Researcher: The target is a CENP-V/GFA domain-containing protein from Stappiaceae, possibly a single domain of it: MSFEGGCLCGQVRYVSNVAPITTVHCCCTDCRRIGGTGHATHTVVTTDAFECSGALTEYEKVADSGNRINRRFCPTCGSAIFHTRDGLEGMVVLRTSSLDDPEAVKPERVLYTGSAVSWDVIDRSIPAFEKMSRPPTRR

The starting design is a 70-residue minibinder: GRRRLSPEERRRRNLRLMRRRIAIVKRFMEEYGIEPEIEDAEAETEEELNAVASALFQQFMENPPDDDIF

Predicted complex (target, then binder):
């Protein structure tokens, strides 16, 4: 229901007052670089349920589509905390590793497995996609 | 500290936020041309509201745009 998280050094803290929408693994190159292993894990919440305190540094990247992605991390310890982006207005994408209790969420999909590195073990119990997701079955 | 909400006040706030979460997901889906197919008219508990939001987002993920959204 309600859950909390923060950075390694503790000066960034957050709470979400409601359960997240979803959790996914992403193996794309950007997520690998920001995640510190072969992938990143993201937990999506709504902005109005999310409260965050502490100093955060921002890094903004403009994708080829023109979409802005604004990543927030702790300037003291380097912990990635969340990002916001065009196309997900009203949502905040948390770095699942920053949750106090990461066992409170369960990844539902693995995205961009086509970019995965061979030594990064991919969860075989959940749907995995070479890019975003499979096209829907016929309908 | 700040005055704490009563359990009832927290429950009411959380239910309000959960309904807004559903509305945000539906608007997001409609912006991508996906008609939300999950009915939420009778969802009243936190469990029911969470299930609706989860089902809506799963529907979206089965029909994602070509753009990278994460």
């Amino acid at each position: 229901m309600s859950f909390e998280g923060g950075c390694l050094c503790g000066q960034v803290r957050y709470v979400s007052n409601v359960a997240p929408i979803t959790t996914v693994h992403c193996c794309c190159t950007d997520c690998r670089r920001i995640g510190g292993t072969g992938h990143a894990t993201h937990t999506v919440v709504t902005t109005d349920a999310f409260e965050c305190s502490g100093a955060l540094t921002e890094y903004e990247k403009v994708a080829d589509s023109g979409n802005r992605i604004n990543r927030r991390f702790c300037p003291t310890c380097g912990s990635a905390i969340f990002h916001t982006r065009d196309g997900l207005e009203g949502m905040v994408v948390l770095r699942t590793s920053s949750l106090d209790d990461p066992e409170a969420v369960k990844p539902e999909r693995v995205l961009y497995t086509g970019s995965a590195v061979s030594w990064d073990v991919i969860d075989r119990s959940i749907p995995a996609f070479e890019k975003m997701s499979r096209p829907p079955t016929r309908r | 500290g700040r005055r704490r909400l009563s359990p009832e006040e927290r429950r009411r706030r959380n239910l309000r936020l959960m309904r807004r979460r559903i509305a945000i997901v539906k608007r997001f889906m409609e912006e991508y041309g996906i008609e939300p197919e999950i009915e939420d008219a009778e969802a009243e508990t936190e469990e029911e509201l969470n299930a609706v939001a989860s089902a809506l987002f799963q529907q979206f993920m089965e029909n994602p745009p070509d753009d990278d959204i994460f």

How does it sit?

Modeller: It uses two helices and a tail. From helix 1, Arg20 forms a salt bridge with target Asp48, while Arg21 and Ile24 rest against target Thr46. Helix 2 lays Phe57 on target Ile21 and Thr22, and the tail ends with Phe70 in a hydrophobic patch. All structures and outcomes here come from a prediction model, and real binding may differ.

Researcher: Binder Glu46, in helix 2, only grazes target Met1. How does predicted affinity change with Glu46Met?

Modeller: It falls. No reliable pose emerges, and so faint a starting contact does little to explain why.

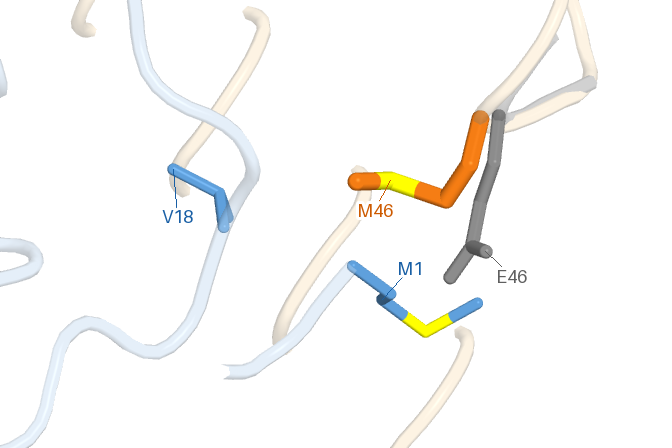
Glu46Met near target Met1 and Val18, overlaid on the earlier pose, with the old side chain gray, the new one orange and target residues blue. Dashes in these pictures mark polar contacts in a single prediction; a bond that most other predictions lack is treated as absent in the text.

Researcher: Binder Met61, also in helix 2, lies against target Arg109 and Leu111. Is Met61Tyr bad news for binding?

Modeller: Yes, the prediction is worse, and the binder's placement becomes uncertain. A rigid ring may fit poorly where a flexible methionine can adapt.

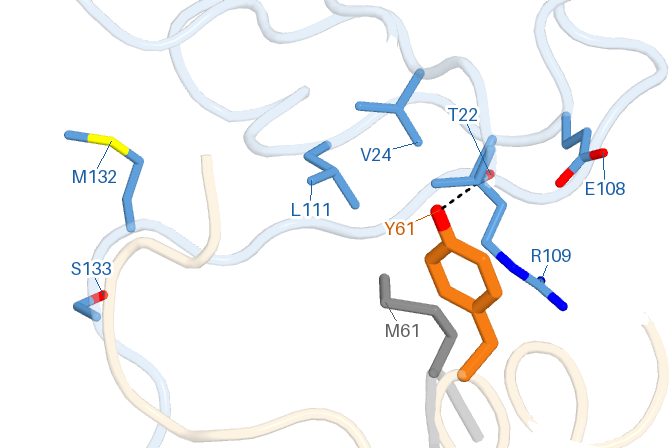
Met61Tyr near target Arg109 and Leu111.

Researcher: Binder Arg20 has its salt bridge to target Asp48, and binder Asn63, in helix 2, brushes target Pro136. What do Arg20Pro and Asn63Asp together do to the strength of the complex?

Modeller: They are predicted to weaken it, leaving no dependable pose. Proline removes the charge and could distort helix 1, but the two substitutions cannot be judged separately.

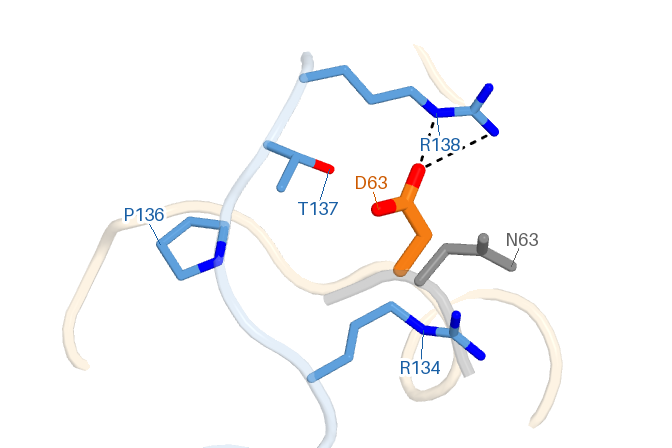
Asn63Asp near target Arg134, Pro136 and Arg138.

Researcher: The binder's Phe70 touches target Val24, Val44, Leu111 and Met132. After Phe70Ala, does binding go down?

Modeller: Yes, predicted binding drops, and the model cannot place the binder with confidence. A methyl group probably covers too little of that hydrophobic patch to anchor the tail.

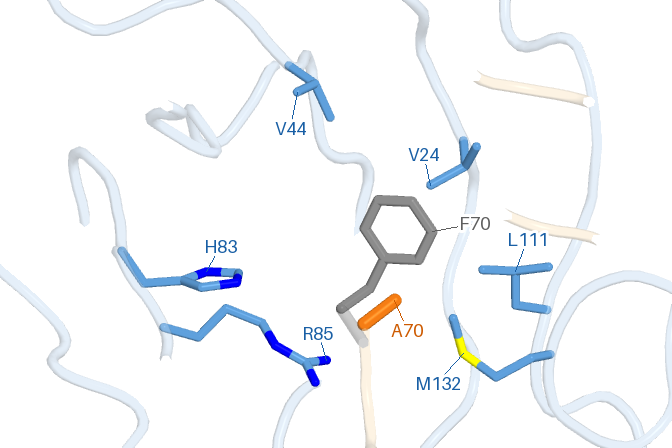
Phe70Ala among target Val24, Val44, Leu111 and Met132.

Researcher: Binder Ser54, in helix 2, has no consistent contact with the target. Does Ser54His weaken binding?

Modeller: No, it greatly strengthens predicted binding, and this design becomes the current lead. His54 rests against target Glu108 and hydrogen-bonds to it, while binder Gln58 gains a hydrogen bond to target Thr22. The longer polar side chain seems to span a gap that serine cannot.

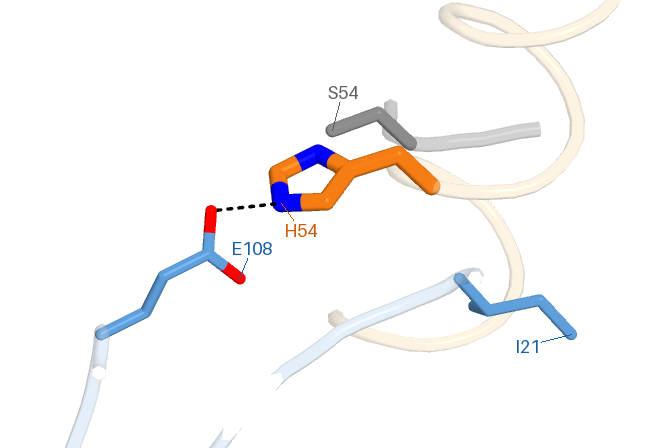
Ser54His near target Ile21 and Glu108.

Researcher: Binder Asn14, in helix 1, leans on target Val18. In the tail, Asp68 touches target Ala63, hydrogen-bonds to target Ser65 and Asn67, and forms a salt bridge with target Arg85. Do Asn14Met and Asp68Arg favour binding or disfavour it?

Modeller: The model disfavours the pair. Met14 still touches Val18. Arg68 finds a salt bridge with target Asp30, but gives up the one with Arg85 and comes close to the like-charged target Arg71. The charge reversal may be costly, though Met14 could contribute too.

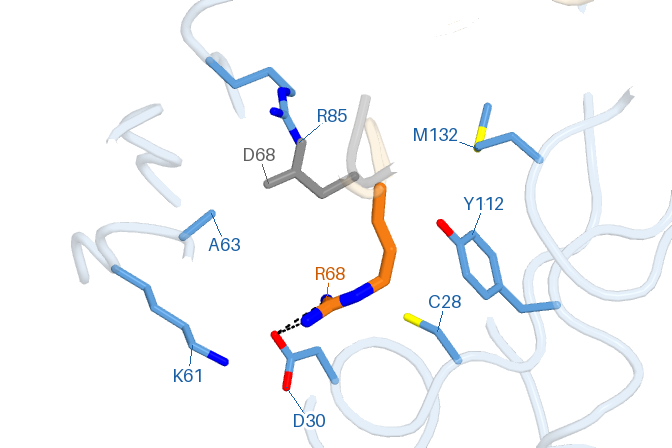
Asp68Arg near target Asp30, Ala63 and Arg85.

Researcher: Binder Met18, in helix 1, also sits against target Val18. What happens to predicted affinity with Met18Leu?

Modeller: It rises, so Leu18 joins His54 in the current lead. Leucine keeps the Val18 contact, binder Arg21 gains a hydrogen bond to target Thr46, and binder Phe57 reaches target Met91. A less flexible hydrophobic side chain may seat the helix better.

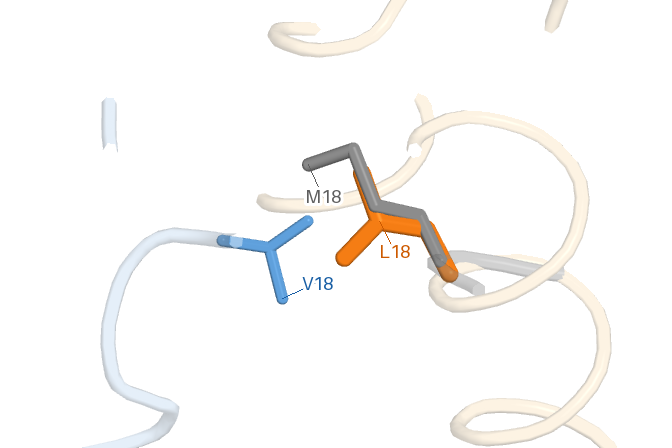
Met18Leu beside target Val18.

Researcher: With binder Leu18 now on target Val18, is Leu18Gly bad news?

Modeller: Yes, predicted binding suffers. Glycine has no lasting contact with the target, and those new Arg21 and Phe57 contacts disappear. Losing the hydrophobic side chain and loosening the helix could both matter.

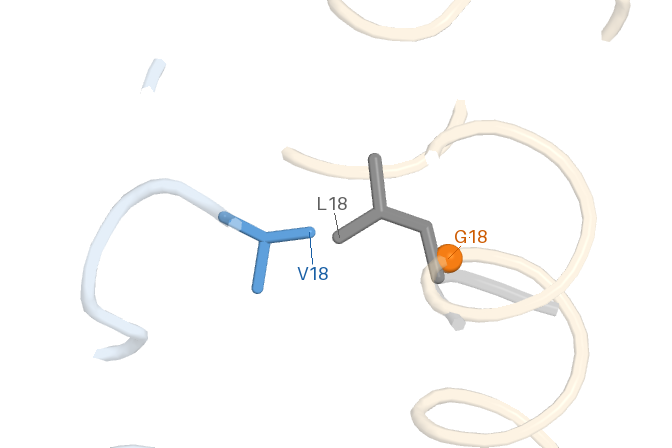
Leu18Gly beside target Val18.

Researcher: In the binder's tail, Asp67 has a salt bridge to target Lys131 and a backbone hydrogen bond to target Tyr112. What does Asp67Ala do to the complex's strength?

Modeller: Nothing notable in the prediction, so the current lead keeps Asp67. Alanine preserves the backbone bond and touches target Met132. The salt bridge appears dispensable, or the new contact offsets its loss.

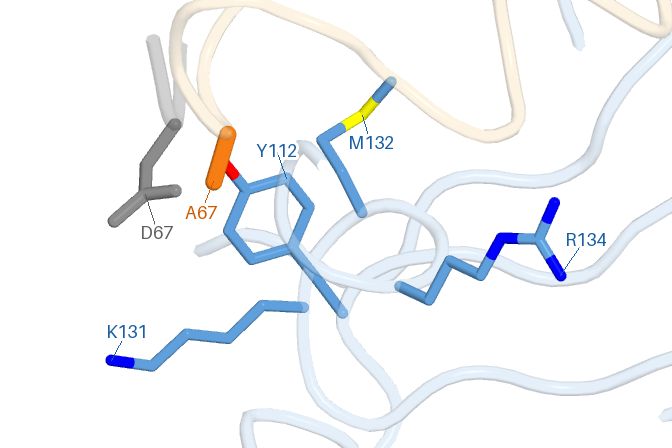
Asp67Ala near target Tyr112, Lys131 and Met132.

Researcher: Back to binder Asn14, resting on target Val18. Does binding go down with Asn14Tyr?

Modeller: Yes, it is expected to. Tyrosine keeps that contact and hydrogen-bonds to the backbone of target Met1, but binder Arg13 loses target Asn17, and binder Leu17 loses target Asp48. The ring may nudge helix 1 aside, costing more than its new bond provides.

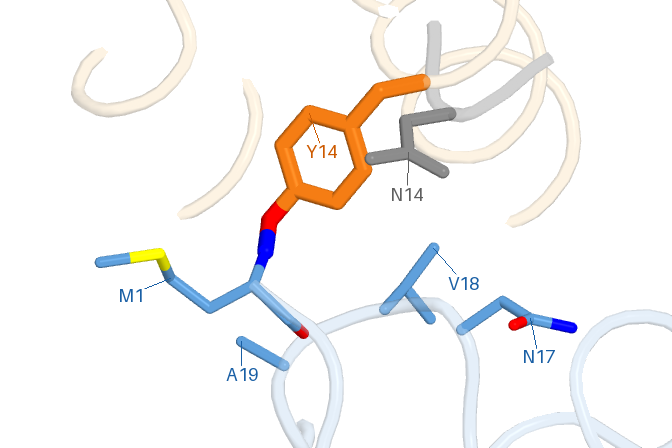
Asn14Tyr near target Met1, Asn17 and Val18.

Researcher: In helix 2, Phe60 skims target Gly87 and Leu88, and Met61 lies on target Arg109. Do Phe60Ser and Met61Val weaken binding?

Modeller: Yes, the predicted loss is large. Ser60 makes no regular contact, and Val61 hardly reaches Arg109. Binder Phe28 also loses target Glu89 and Met91, and binder Phe70 loses target Val93. Shrinking two adjacent hydrophobic residues probably undermines the surrounding packing, though their shares are unknown.

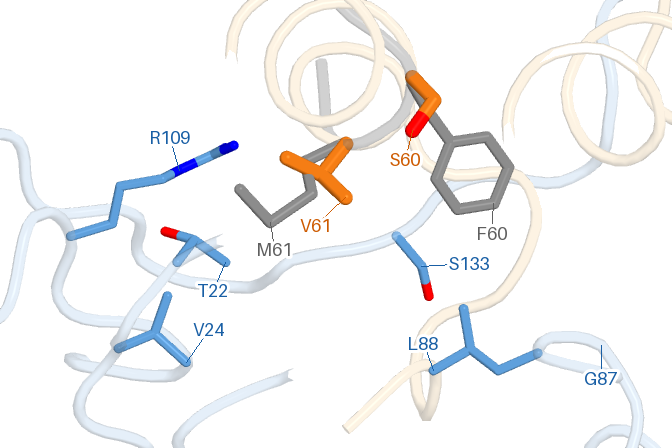
Phe60Ser and Met61Val near target Gly87, Leu88 and Arg109.

Researcher: Binder Asp68 bonds with target Ser65, Asn67 and Arg85. Binder Ile69 touches target Gly87, Leu88 and Met132, and its backbone also bonds to Arg85. Do Asp68Phe and Ile69Met favour binding or disfavour it?

Modeller: Neither, the model suggests, and they are not kept. Phe68 settles on Leu88 and Met132, while Met69 meets target Tyr112. The tail seems able to rearrange, trading polar bonds for hydrophobic contact.

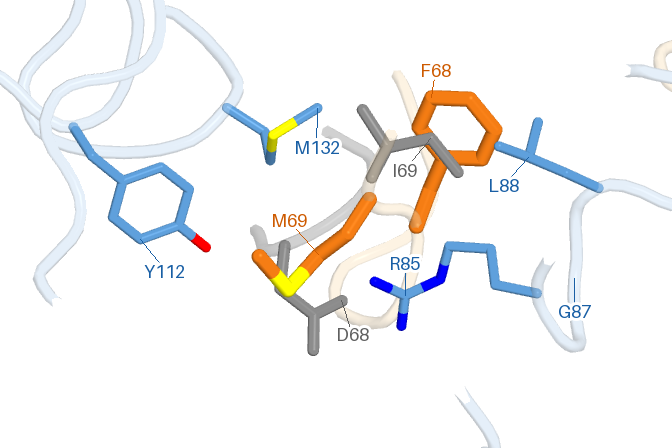
Asp68Phe and Ile69Met near target Arg85, Leu88, Tyr112 and Met132, with the old binder overlaid on the new pose.

Researcher: Binder His54 touches and hydrogen-bonds to target Glu108. How does predicted affinity respond to the reversal, His54Ser?

Modeller: It holds about steady, and the current lead retains histidine. Serine hydrogen-bonds to the backbone of target Ile21, while binder Gln58 loses its bonds to target Thr22 and Glu108. Given the earlier large gain, histidine's value may depend on the rest of the binder, which now includes Leu18.

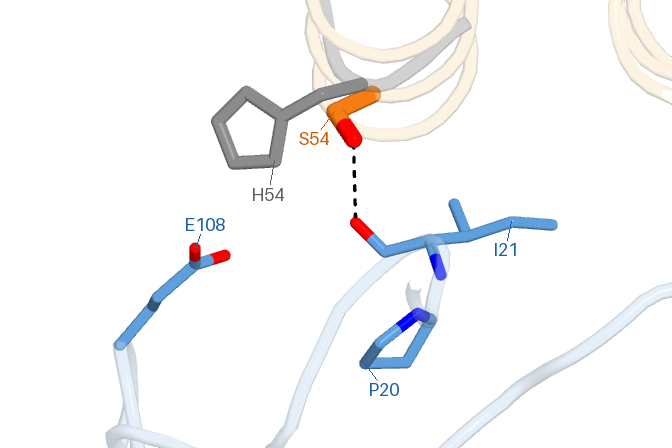
His54Ser near target Pro20, Ile21 and Glu108.

Researcher: In the tail, Pro64 rests on target Met132, and Asp67 still engages target Lys131 and Tyr112. Are Pro64Val and Asp67Gly bad news for binding?

Modeller: No, the prediction is good news, and both enter the current lead. Val64 only brushes Met132, and Gly67 keeps the backbone bond to Tyr112. Binder Met61 now reaches Met132, and binder Phe57 reaches target Val44. A freer tail may let helix 2 settle better, but neither substitution can take the credit alone.

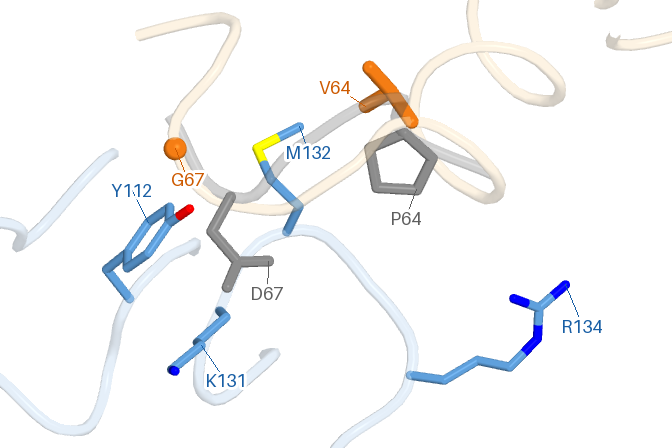
Pro64Val and Asp67Gly near target Tyr112, Lys131 and Met132.

Researcher: With that tail, binder His54 still touches and bonds to target Glu108. What does His54Ser do to the strength of this complex?

Modeller: Here it is predicted to weaken it. Serine again bonds to the backbone of target Ile21, and binder Gln58 again loses target Thr22 and Glu108. Histidine appears to support Gln58, but these similar contact changes do not explain why the cost differs between backgrounds.

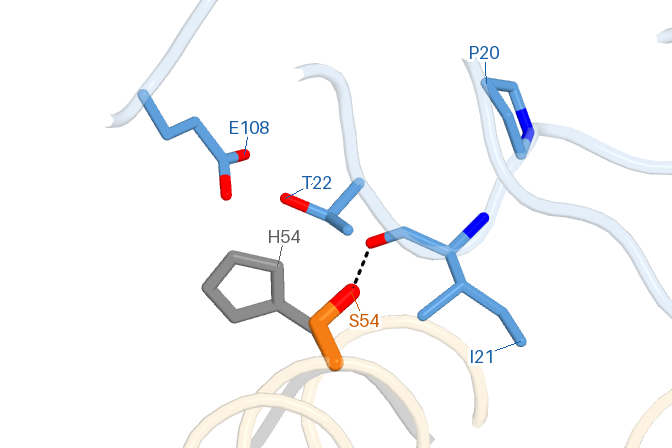
His54Ser near target Ile21, Thr22 and Glu108.

Researcher: Binder Glu46 now hydrogen-bonds to the backbone of target Met1. After Glu46Pro, does binding go down?

Modeller: Yes, computed binding declines. Proline makes no sustained contact, and binder Arg21 loses its hydrogen bond to target Thr46. Like methionine, it lacks a carboxylate, so a polar group may be useful here.

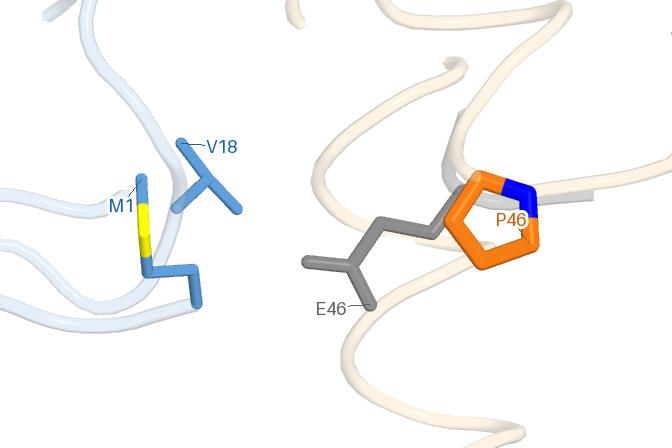
Glu46Pro near target Met1 and Val18.

Researcher: Which design comes out best overall?

Modeller: The one carrying Met18Leu, Ser54His, Pro64Val and Asp67Gly. Its modelled interface is confident, and its predicted binding is far better than the start's.

Its sequence is: GRRRLSPEERRRRNLRLLRRRIAIVKRFMEEYGIEPEIEDAEAETEEELNAVAHALFQQFMENVPDGDIF

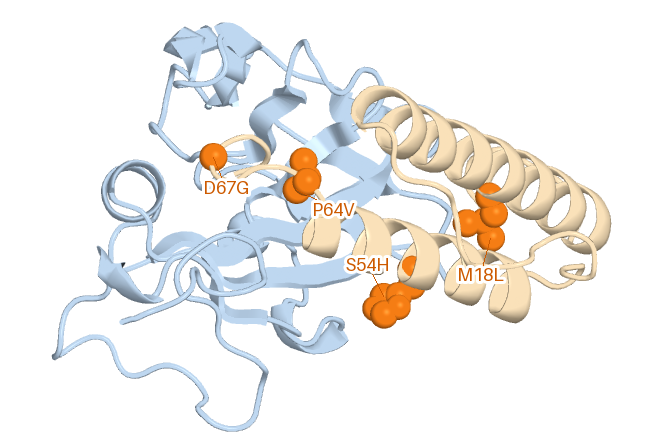
The final complex, with the target pale blue, the binder pale orange and side chains that differ from the start shown as orange spheres.

Researcher: What does this target want from a binder?

Modeller: The predictions favour substantial hydrophobic side chains supported by polar contacts. Binder Phe70 covers the patch around target Val24, Val44, Leu111 and Met132. Helix 2 contributes Phe57, Phe60 and a flexible Met61, while on helix 1, position 18 does better against target Val18 with leucine than with methionine or glycine. Binder Phe28 and Arg21 also sit in the interface, though no substitution tests them.

On the polar side, the predictions favour binder His54 facing target Glu108, with Gln58 alongside, although the advantage varies with the background. Glutamate is preferred at binder position 46, near target Met1. The tail is more adaptable: valine at 64 with glycine at 67 helps, and position 67 needs no charge.

The predictions argue against shrinking Phe70, shrinking Phe60 and Met61 together, or putting tyrosine at binder positions 14 or 61. Proline at 20 and arginine at 68 are also suspect, though each appears only alongside another substitution.